# A nanobody against the strands and loops of a PTS IIA subunit

A cysteine sat partway along one strand of the target site, among a mixture of aliphatic, polar and charged side chains. The target was PTS sugar transporter subunit IIA from Oscillospiraceae, possibly a single domain of it, and the binder was a nanobody of 121 residues. Nothing here was measured: every structure and every effect on binding was predicted.

Target sequence: MLNFMSKQIEIASPVSGTVVNLDQVNDAVFSGRSVGDGCAVIPEDPLICAPCDGKIIQIIETNHAFCILSDDGLEILVHIGLDTVQLKGEGFSRLKEEGEQVKTGDPVMKVDFSYLRQRGKEIVTPVLITNMDQVALMKIFKGKVRTAERLIKVKMK

Starting nanobody: QVQLQESGGGLVQAGGSLRLSCAASGRTSGITRMGWYRQAPGKERELVATINRVLLATYADSVRGRFTIARDNAKNTVYLQMNSLNPEDTAVYYCNARQYRKEGDGYDDYWGQGTQVTVSS

A model of the two together, with the target as the first chain:
């Protein structure tokens, strides 16, 4: 008997940490879903990794965010900390370049979270689908998560 | 391909406001940047404002403080709120979308048909 094992698209956590609902993120741009929908992770590891297989289509010049176009057509944005554009790249070390193909778990950015905290930045890291018009159903897995462990399950429209 | 549909232009008195909208449709995955350019008669097309997927905006010096660009990623739509308009803002305003190529390197730029903004003194 074939269960309709429809290809469930999984977005992995870019980092080990604790999953947080976007409503708890202290930034109205994220909690209001202006950028996209998903969740956030409070990181416990300095390596921020690719949350999916795909192509890096953008790394912000200040290195605090990157976006991957997944092989399944989802645009996945990882925003490292809050208000971290203000650090102007300090505390971030780029490990990949725009246009590179990646696999889930590949390191993309190394982050000095102690430095971010010293500069007064919250380190909670939104993980968002920015093209939610493509998504029929989304489930977020709560609790503790490891890098590359499933974080968000998606059914496409 | 990407299609851009602009709206919101028109005639307005100096000191007035207008809000432009541009919706992208078609194969919209990979659009990294959207923006507005303008072209007055006899002049070159010039940048007005851009906005990326993390809602970071840039502005031409001539519009900074008066115009605000906004973007709704889920709708692939960009807006331009134009306040304190003066006659020098009179131009055709063009929506632009930059899409990273899925195959190969680089990007493609897509343009709307333009919408006329006329500011009378």
């Amino acid at each position: 008997m074939l269960n309709f094992m429809s290809k469930q698209i999984e977005i992995a956590s870019p980092v080990s940490g604790t999953v947080v609902n976007l409503d708890q993120v202290n930034d109205a741009v994220f909690s209001g879903r202006s950028v996209g929908d998903g969740c956030a992770v409070i990181p416990e590891d300095p390596l921020i990794c690719a949350p999916c297989d795909g192509k890096i289509i953008q790394i912000i010049e200040t290195n605090h965010a990157f976006c991957i176009l997944s092989d399944d057509g989802l645009e996945i944005l990882v925003h490292i900390g809050l208000d971290t554009v203000q650090l102007k790249g300090e505390g971030f070390s780029r490990l990949k370049e725009e246009g590179e193909q990646v696999k889930t778990g590949d390191p993309v950015m190394k982050v000095d979270f102690s430095y971010l905290r010293q500069r007064g930045k919250e380190i909670v890291t939104p993980v968002l689908i920015t093209n939610m018009d493509q998504v029929a159903l989304m489930k977020i897995f709560k609790g503790k998560v490891r890098t590359a462990e499933r974080l968000i399950k998606v059914k496409m429209k | 391909q990407v299609q851009l549909q602009e709206s919101g232009g028109g005639l307005v008195q100096a000191g007035g406001s207008l809000r432009l909208s541009c919706a992208a449709s078609g194969r919209t995955s990979g659009i990294t940047r959207m923006g507005w350019y303008r072209q007055a008669p006899g002049k070159e097309r010039e940048l007005v404002a851009t906005i990326n997927r993390v809602l970071l905006a840039t502005y031409a010096d001539s519009v900074r403080g008066r115009f605000t660009i906004a973007r709704d990623n889920a709708k692939n739509t960009v807006y331009l709120q134009m306040n304190s308009l003066n006659p020098e803002d009179t131009a055709v305003y063009y929506c632009n979308a930059r899409q990273y190529r899925k195959e190969g390197d680089g990007y493609d730029d897509y343009w709307g048909q333009g919408t006329q903004v006329t500011v009378s003194s």

Residues were numbered sequentially along each chain, without an antibody numbering scheme. Each candidate carried one script-chosen swap and was compared with the template, meaning the best design up to that point.

## Position 100 in CDR3

The first candidate carried p.Tyr100Arg in CDR3, the nanobody's third binding loop. The starting design could not be placed reliably on the target, so the tyrosine had no known partners. Predicted affinity stayed about level. The placement remained uncertain, and adding a positive charge offered no evident advantage.

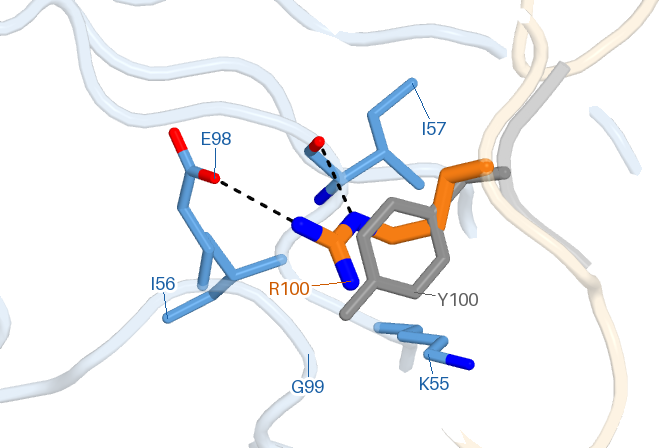
The binder swap p.Tyr100Arg, with the old side chain in gray, the new one in orange, and target residues including Lys55, Ile57 and Glu98 in blue. These views use one predicted model apiece and draw its polar contacts as dashes; the description keeps to bonds found in a majority of the models.

Next, p.Tyr100Phe removed only the hydroxyl of that tyrosine. The predicted effect was neutral. No dependable contacts emerged, but the result suggested that the hydroxyl was dispensable.

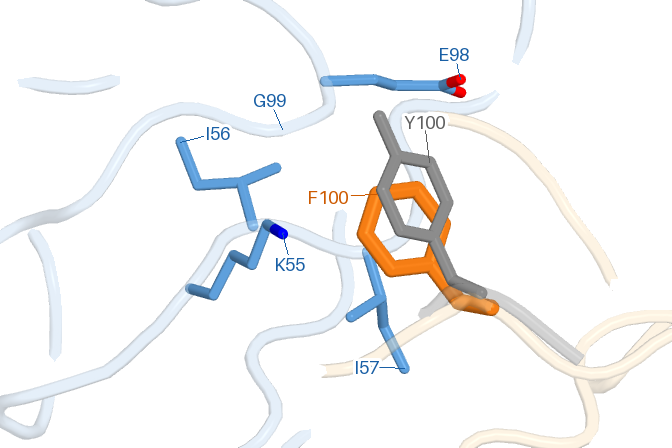
The swap p.Tyr100Phe with target Lys55, Ile57, Glu98 and Gly99.

With p.Tyr100Leu, the same ring gave way to a branched aliphatic side chain. Predicted affinity fell, and the pose was still unresolved. Tyrosine, phenylalanine and arginine all carry a flat group that leucine lacks, so shape may have mattered more than hydrophobicity.

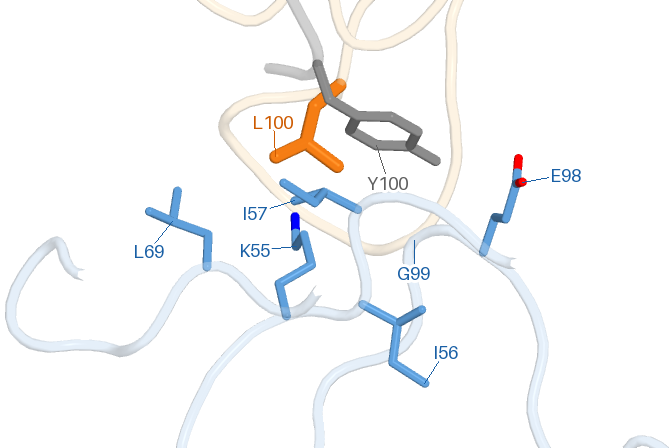
The swap p.Tyr100Leu with target Lys55, Ile57, Leu69 and Glu98.

## The CDR2 and CDR1 loops

In CDR2, p.Val54Trp replaced a compact residue, whose contacts were unknown, with the largest side chain. The predicted effect was negative. The indole may have been too bulky, although no trustworthy pose was available to show a clash.

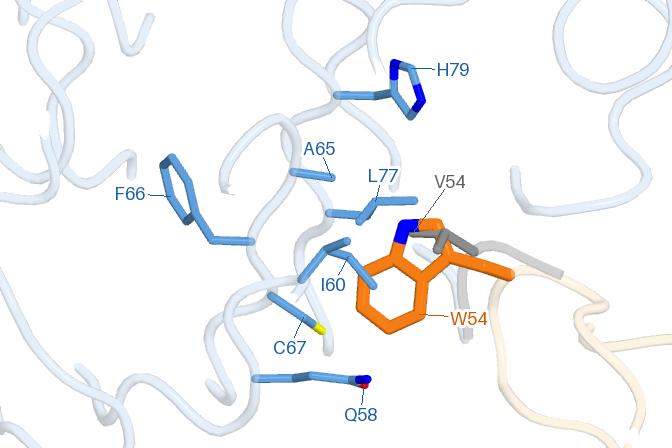
The swap p.Val54Trp with target Ile60, Cys67, Leu77 and His79.

The swap p.Gly30Ser added a small polar side chain in CDR1, where the glycine had no established partner. Predicted affinity decreased. With the binding geometry unsettled, contacts could not explain why.

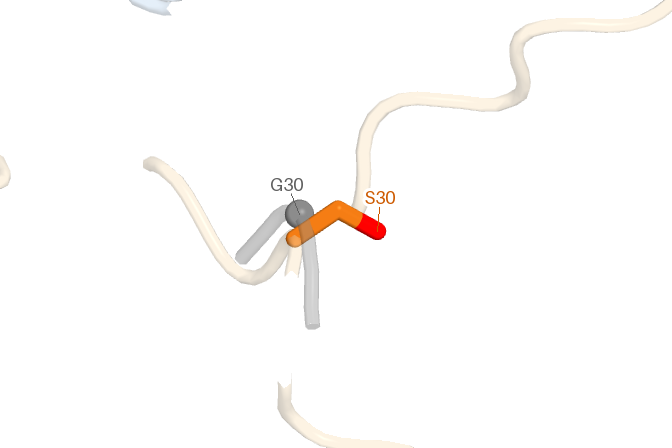
The swap p.Gly30Ser, with the old binder laid onto the new pose and no target residue near enough to draw.

At the same glycine, p.Gly30Lys introduced a long, positively charged chain. Predicted affinity fell here too, again without a clear pose. Because two such different replacements both hurt, the loop may have depended on glycine's small size or backbone freedom.

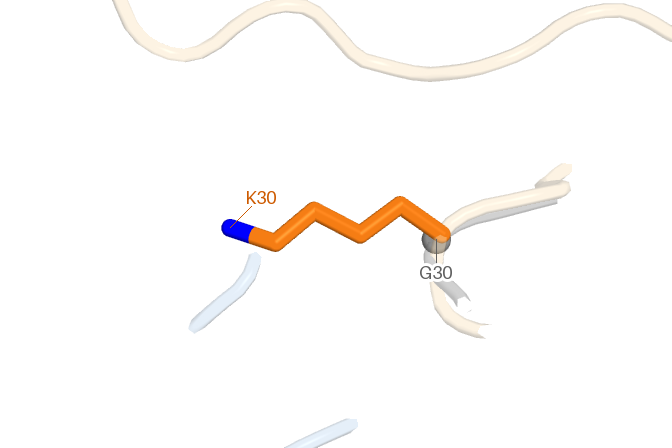
The swap p.Gly30Lys, with the old binder superimposed on the new pose and no target residue within drawing range.

Back in CDR2, p.Arg53Gln exchanged an arginine of unknown contacts for a neutral amide. Predicted affinity hardly moved, and the starting design remained the template. The complex was still poorly defined, but the charge seemed unnecessary in this setting.

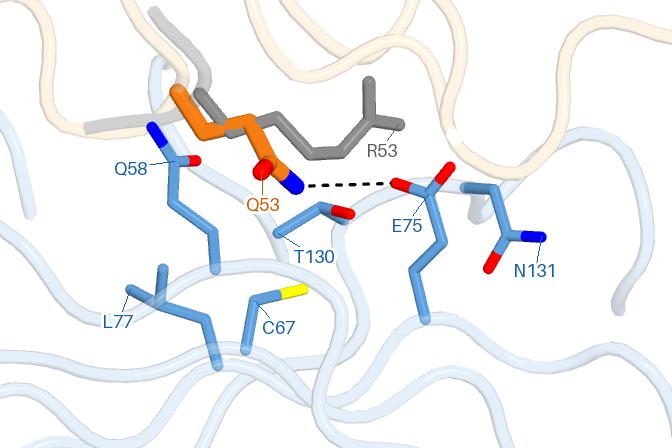
The swap p.Arg53Gln with target Gln58, Cys67, Glu75 and Thr130.

In CDR1, p.Ser29Leu put a larger, hydrophobic residue in place of a serine with no assignable contacts. Predicted affinity rose, and this candidate became the template. The nanobody now adopted a credible pose, with its Leu29 resting against target Leu69, Gly73 and Glu75. Leucine probably supplied a nonpolar anchor on these strand residues, since even a glutamate offers carbon atoms to pack against.

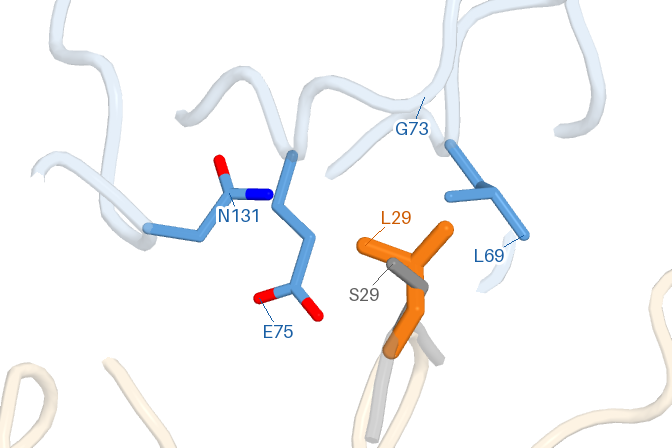
The swap p.Ser29Leu with target Leu69, Gly73, Glu75 and Asn131.

## CDR3 beside target Lys55

The swap p.Tyr100His was made on this template, in which the tyrosine lay against target Lys55, Ile57, Glu98 and Gly99 and formed a hydrogen bond to the Gly99 backbone. Predicted affinity was essentially unchanged, so tyrosine stayed. Histidine kept only the contacts with Lys55 and Ile57. A flat group against that pair was plausibly the useful feature, in line with the earlier tolerance of phenylalanine and arginine.

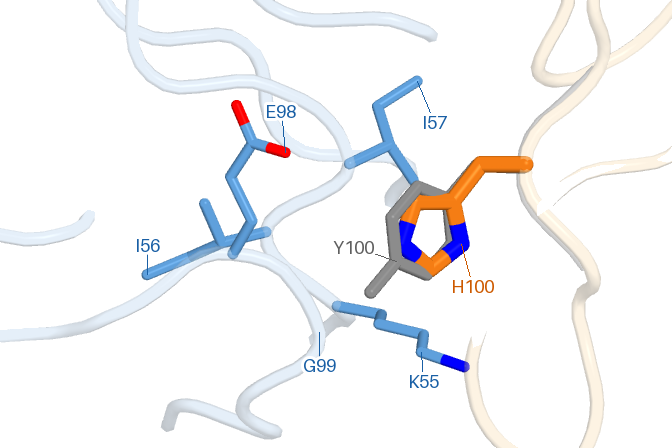
The swap p.Tyr100His with target Lys55, Ile57, Glu98 and Gly99.

Further along the loop, p.Glu103Gly removed a side chain that only grazed target Lys55. The predicted effect was negative, and the nanobody could no longer be placed with confidence. So slight a contact hardly accounted for that, and glycine may instead have made CDR3 too flexible.

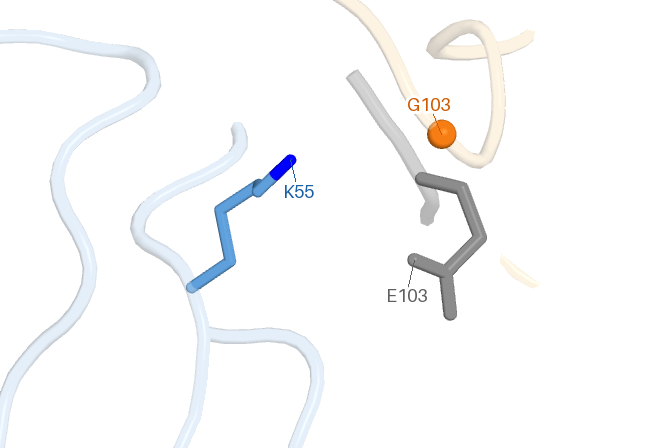
The swap p.Glu103Gly with target Lys55.

## CDR2 and CDR3 across the target's strands and loops

The next candidate carried p.Arg53Leu. In the template, this CDR2 arginine formed a salt bridge with target Glu75 and a hydrogen bond to target Thr130. Predicted affinity increased sharply, and the swap joined Leu29 in the template. The binder's Leu53 gave up both polar interactions and settled against target Cys67.

Cysteine is fairly hydrophobic, and burying a charge costs hydration energy that a salt bridge does not always repay. Glutamine had removed the charge without benefit, albeit on an earlier template, so the gain likely came from leucine's nonpolar fit.

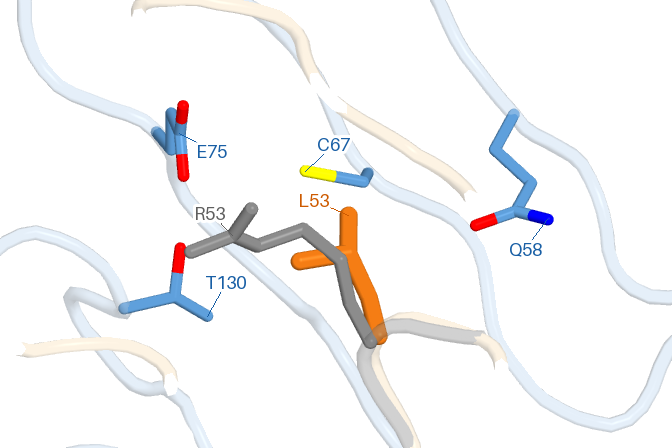
The swap p.Arg53Leu with target Gln58, Cys67, Glu75 and Thr130.

In CDR3, p.Glu103Tyr replaced a glutamate that by then had no consistent contact with the target. The predicted effect was positive, and this candidate took over as the template. The new tyrosine merely brushed target Lys55, while binder Tyr100 regained a contact with target Glu98. The benefit may have been indirect, with a bulky residue steadying a loop that glycine seemed to loosen.

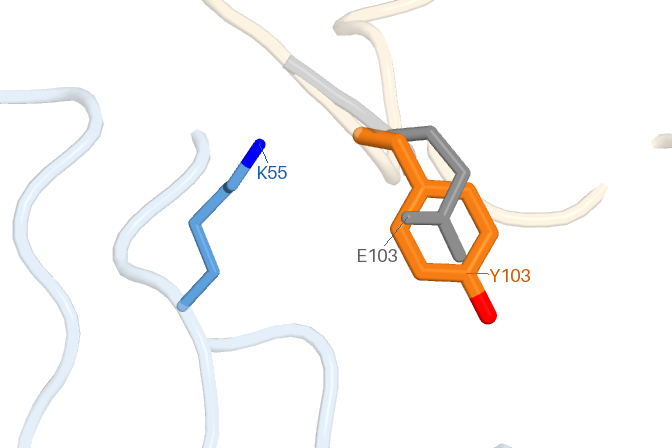
The swap p.Glu103Tyr with target Lys55.

The swap p.Asn52Gln added one methylene to a CDR2 residue that lightly touched target Gln58 and Ile60. Predicted affinity fell steeply. Gln52 formed a hydrogen bond to target Gln58, but its neighbours changed partners. Binder Val54 left target Ile60 and Leu77 for Val35, binder Leu55 lost target Ser34 and gained Leu77, and binder Leu53 picked up target Gln58. The longer amide apparently bought its hydrogen bond at the cost of the loop's hydrophobic fit.

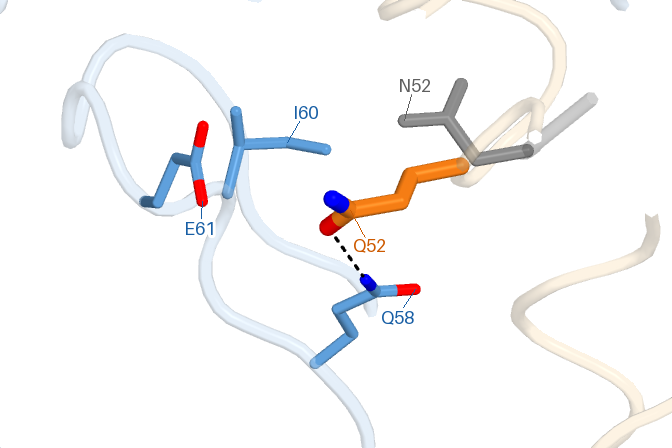
The swap p.Asn52Gln with target Gln58, Ile60 and Glu61.

With p.Tyr100Gly, CDR3 lost the ring that lay on target Lys55, Ile57, Glu98 and Gly99. Predicted affinity decreased greatly, and no reliable pose remained. Losing the flat packing surface, perhaps compounded by a looser backbone, was the likely cause and fitted the other swaps at this position.

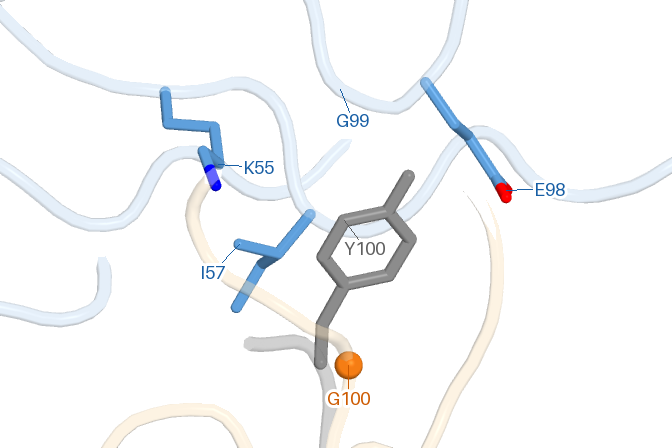
The swap p.Tyr100Gly, laid onto the template's pose, with target Lys55, Ile57, Glu98 and Gly99.

In CDR2, p.Leu55Gln placed an amide where leucine had nestled against the target's loop residues Ser34 and Val35. The predicted effect was strongly negative. Glutamine made only glancing contact with target Val29, Ser34 and Val35. Although similar in size to leucine, it was probably too polar for a patch lined with valines.

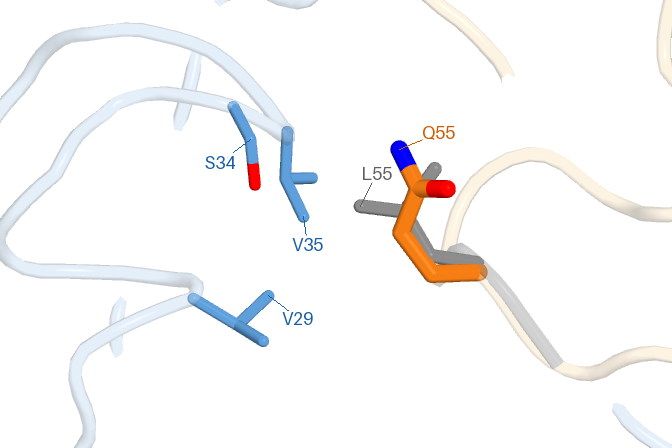
The swap p.Leu55Gln with target Val29, Ser34 and Val35.

## The whole interface

The best design overall was p.Ser29Leu/p.Arg53Leu/p.Glu103Tyr. Its predicted affinity was far above that of the starting nanobody, and its interface was modelled with confidence.

Final nanobody: QVQLQESGGGLVQAGGSLRLSCAASGRTLGITRMGWYRQAPGKERELVATINLVLLATYADSVRGRFTIARDNAKNTVYLQMNSLNPEDTAVYYCNARQYRKYGDGYDDYWGQGTQVTVSS

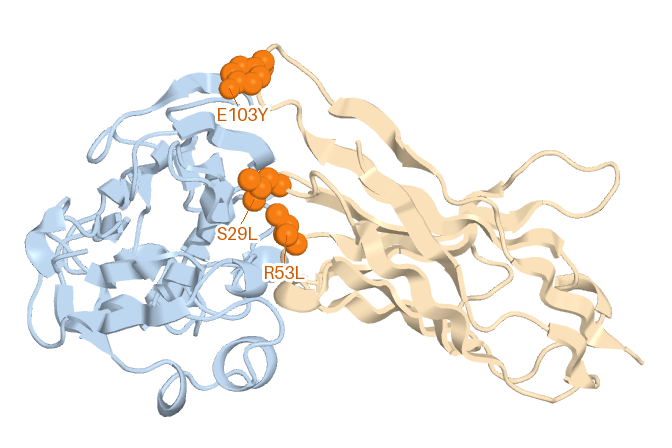
The final complex, with the target in pale blue, the binder in pale orange and the side chains that differ from the start as orange spheres.

The predictions favored medium-sized hydrophobic side chains in CDR1 and CDR2. Binder Leu29 covered target Leu69, Gly73 and Glu75, and binder Leu53 met target Cys67. Binder Val54 sat against target Ile60, Leu77 and His79, with binder Leu55 on target Ser34 and Val35. In CDR3, they favored a flat side chain at position 100, over target Lys55 and Ile57, and tyrosine at 103, possibly for loop shape.

Backbone hydrogen bonds complemented this packing, linking binder Gly30 to target Glu75 and binder Arg101, Lys102 and Gly104 to target Lys55. Binder Thr32 lay against target Ile57 and Gln58, while the binder's framework residue Asn73 hydrogen-bonded to the backbone of target Val35 and touched target Thr130. Neither Thr32 nor Asn73 was varied, so their importance remained untested.

On the binder, the predictions argued against glycine at 100 or 103, leucine at 100, serine or lysine at 30, tryptophan at 54 and glutamine at 52 or 55. In CDR2 especially, they favored well-fitted nonpolar packing over a salt bridge or an extra hydrogen bond.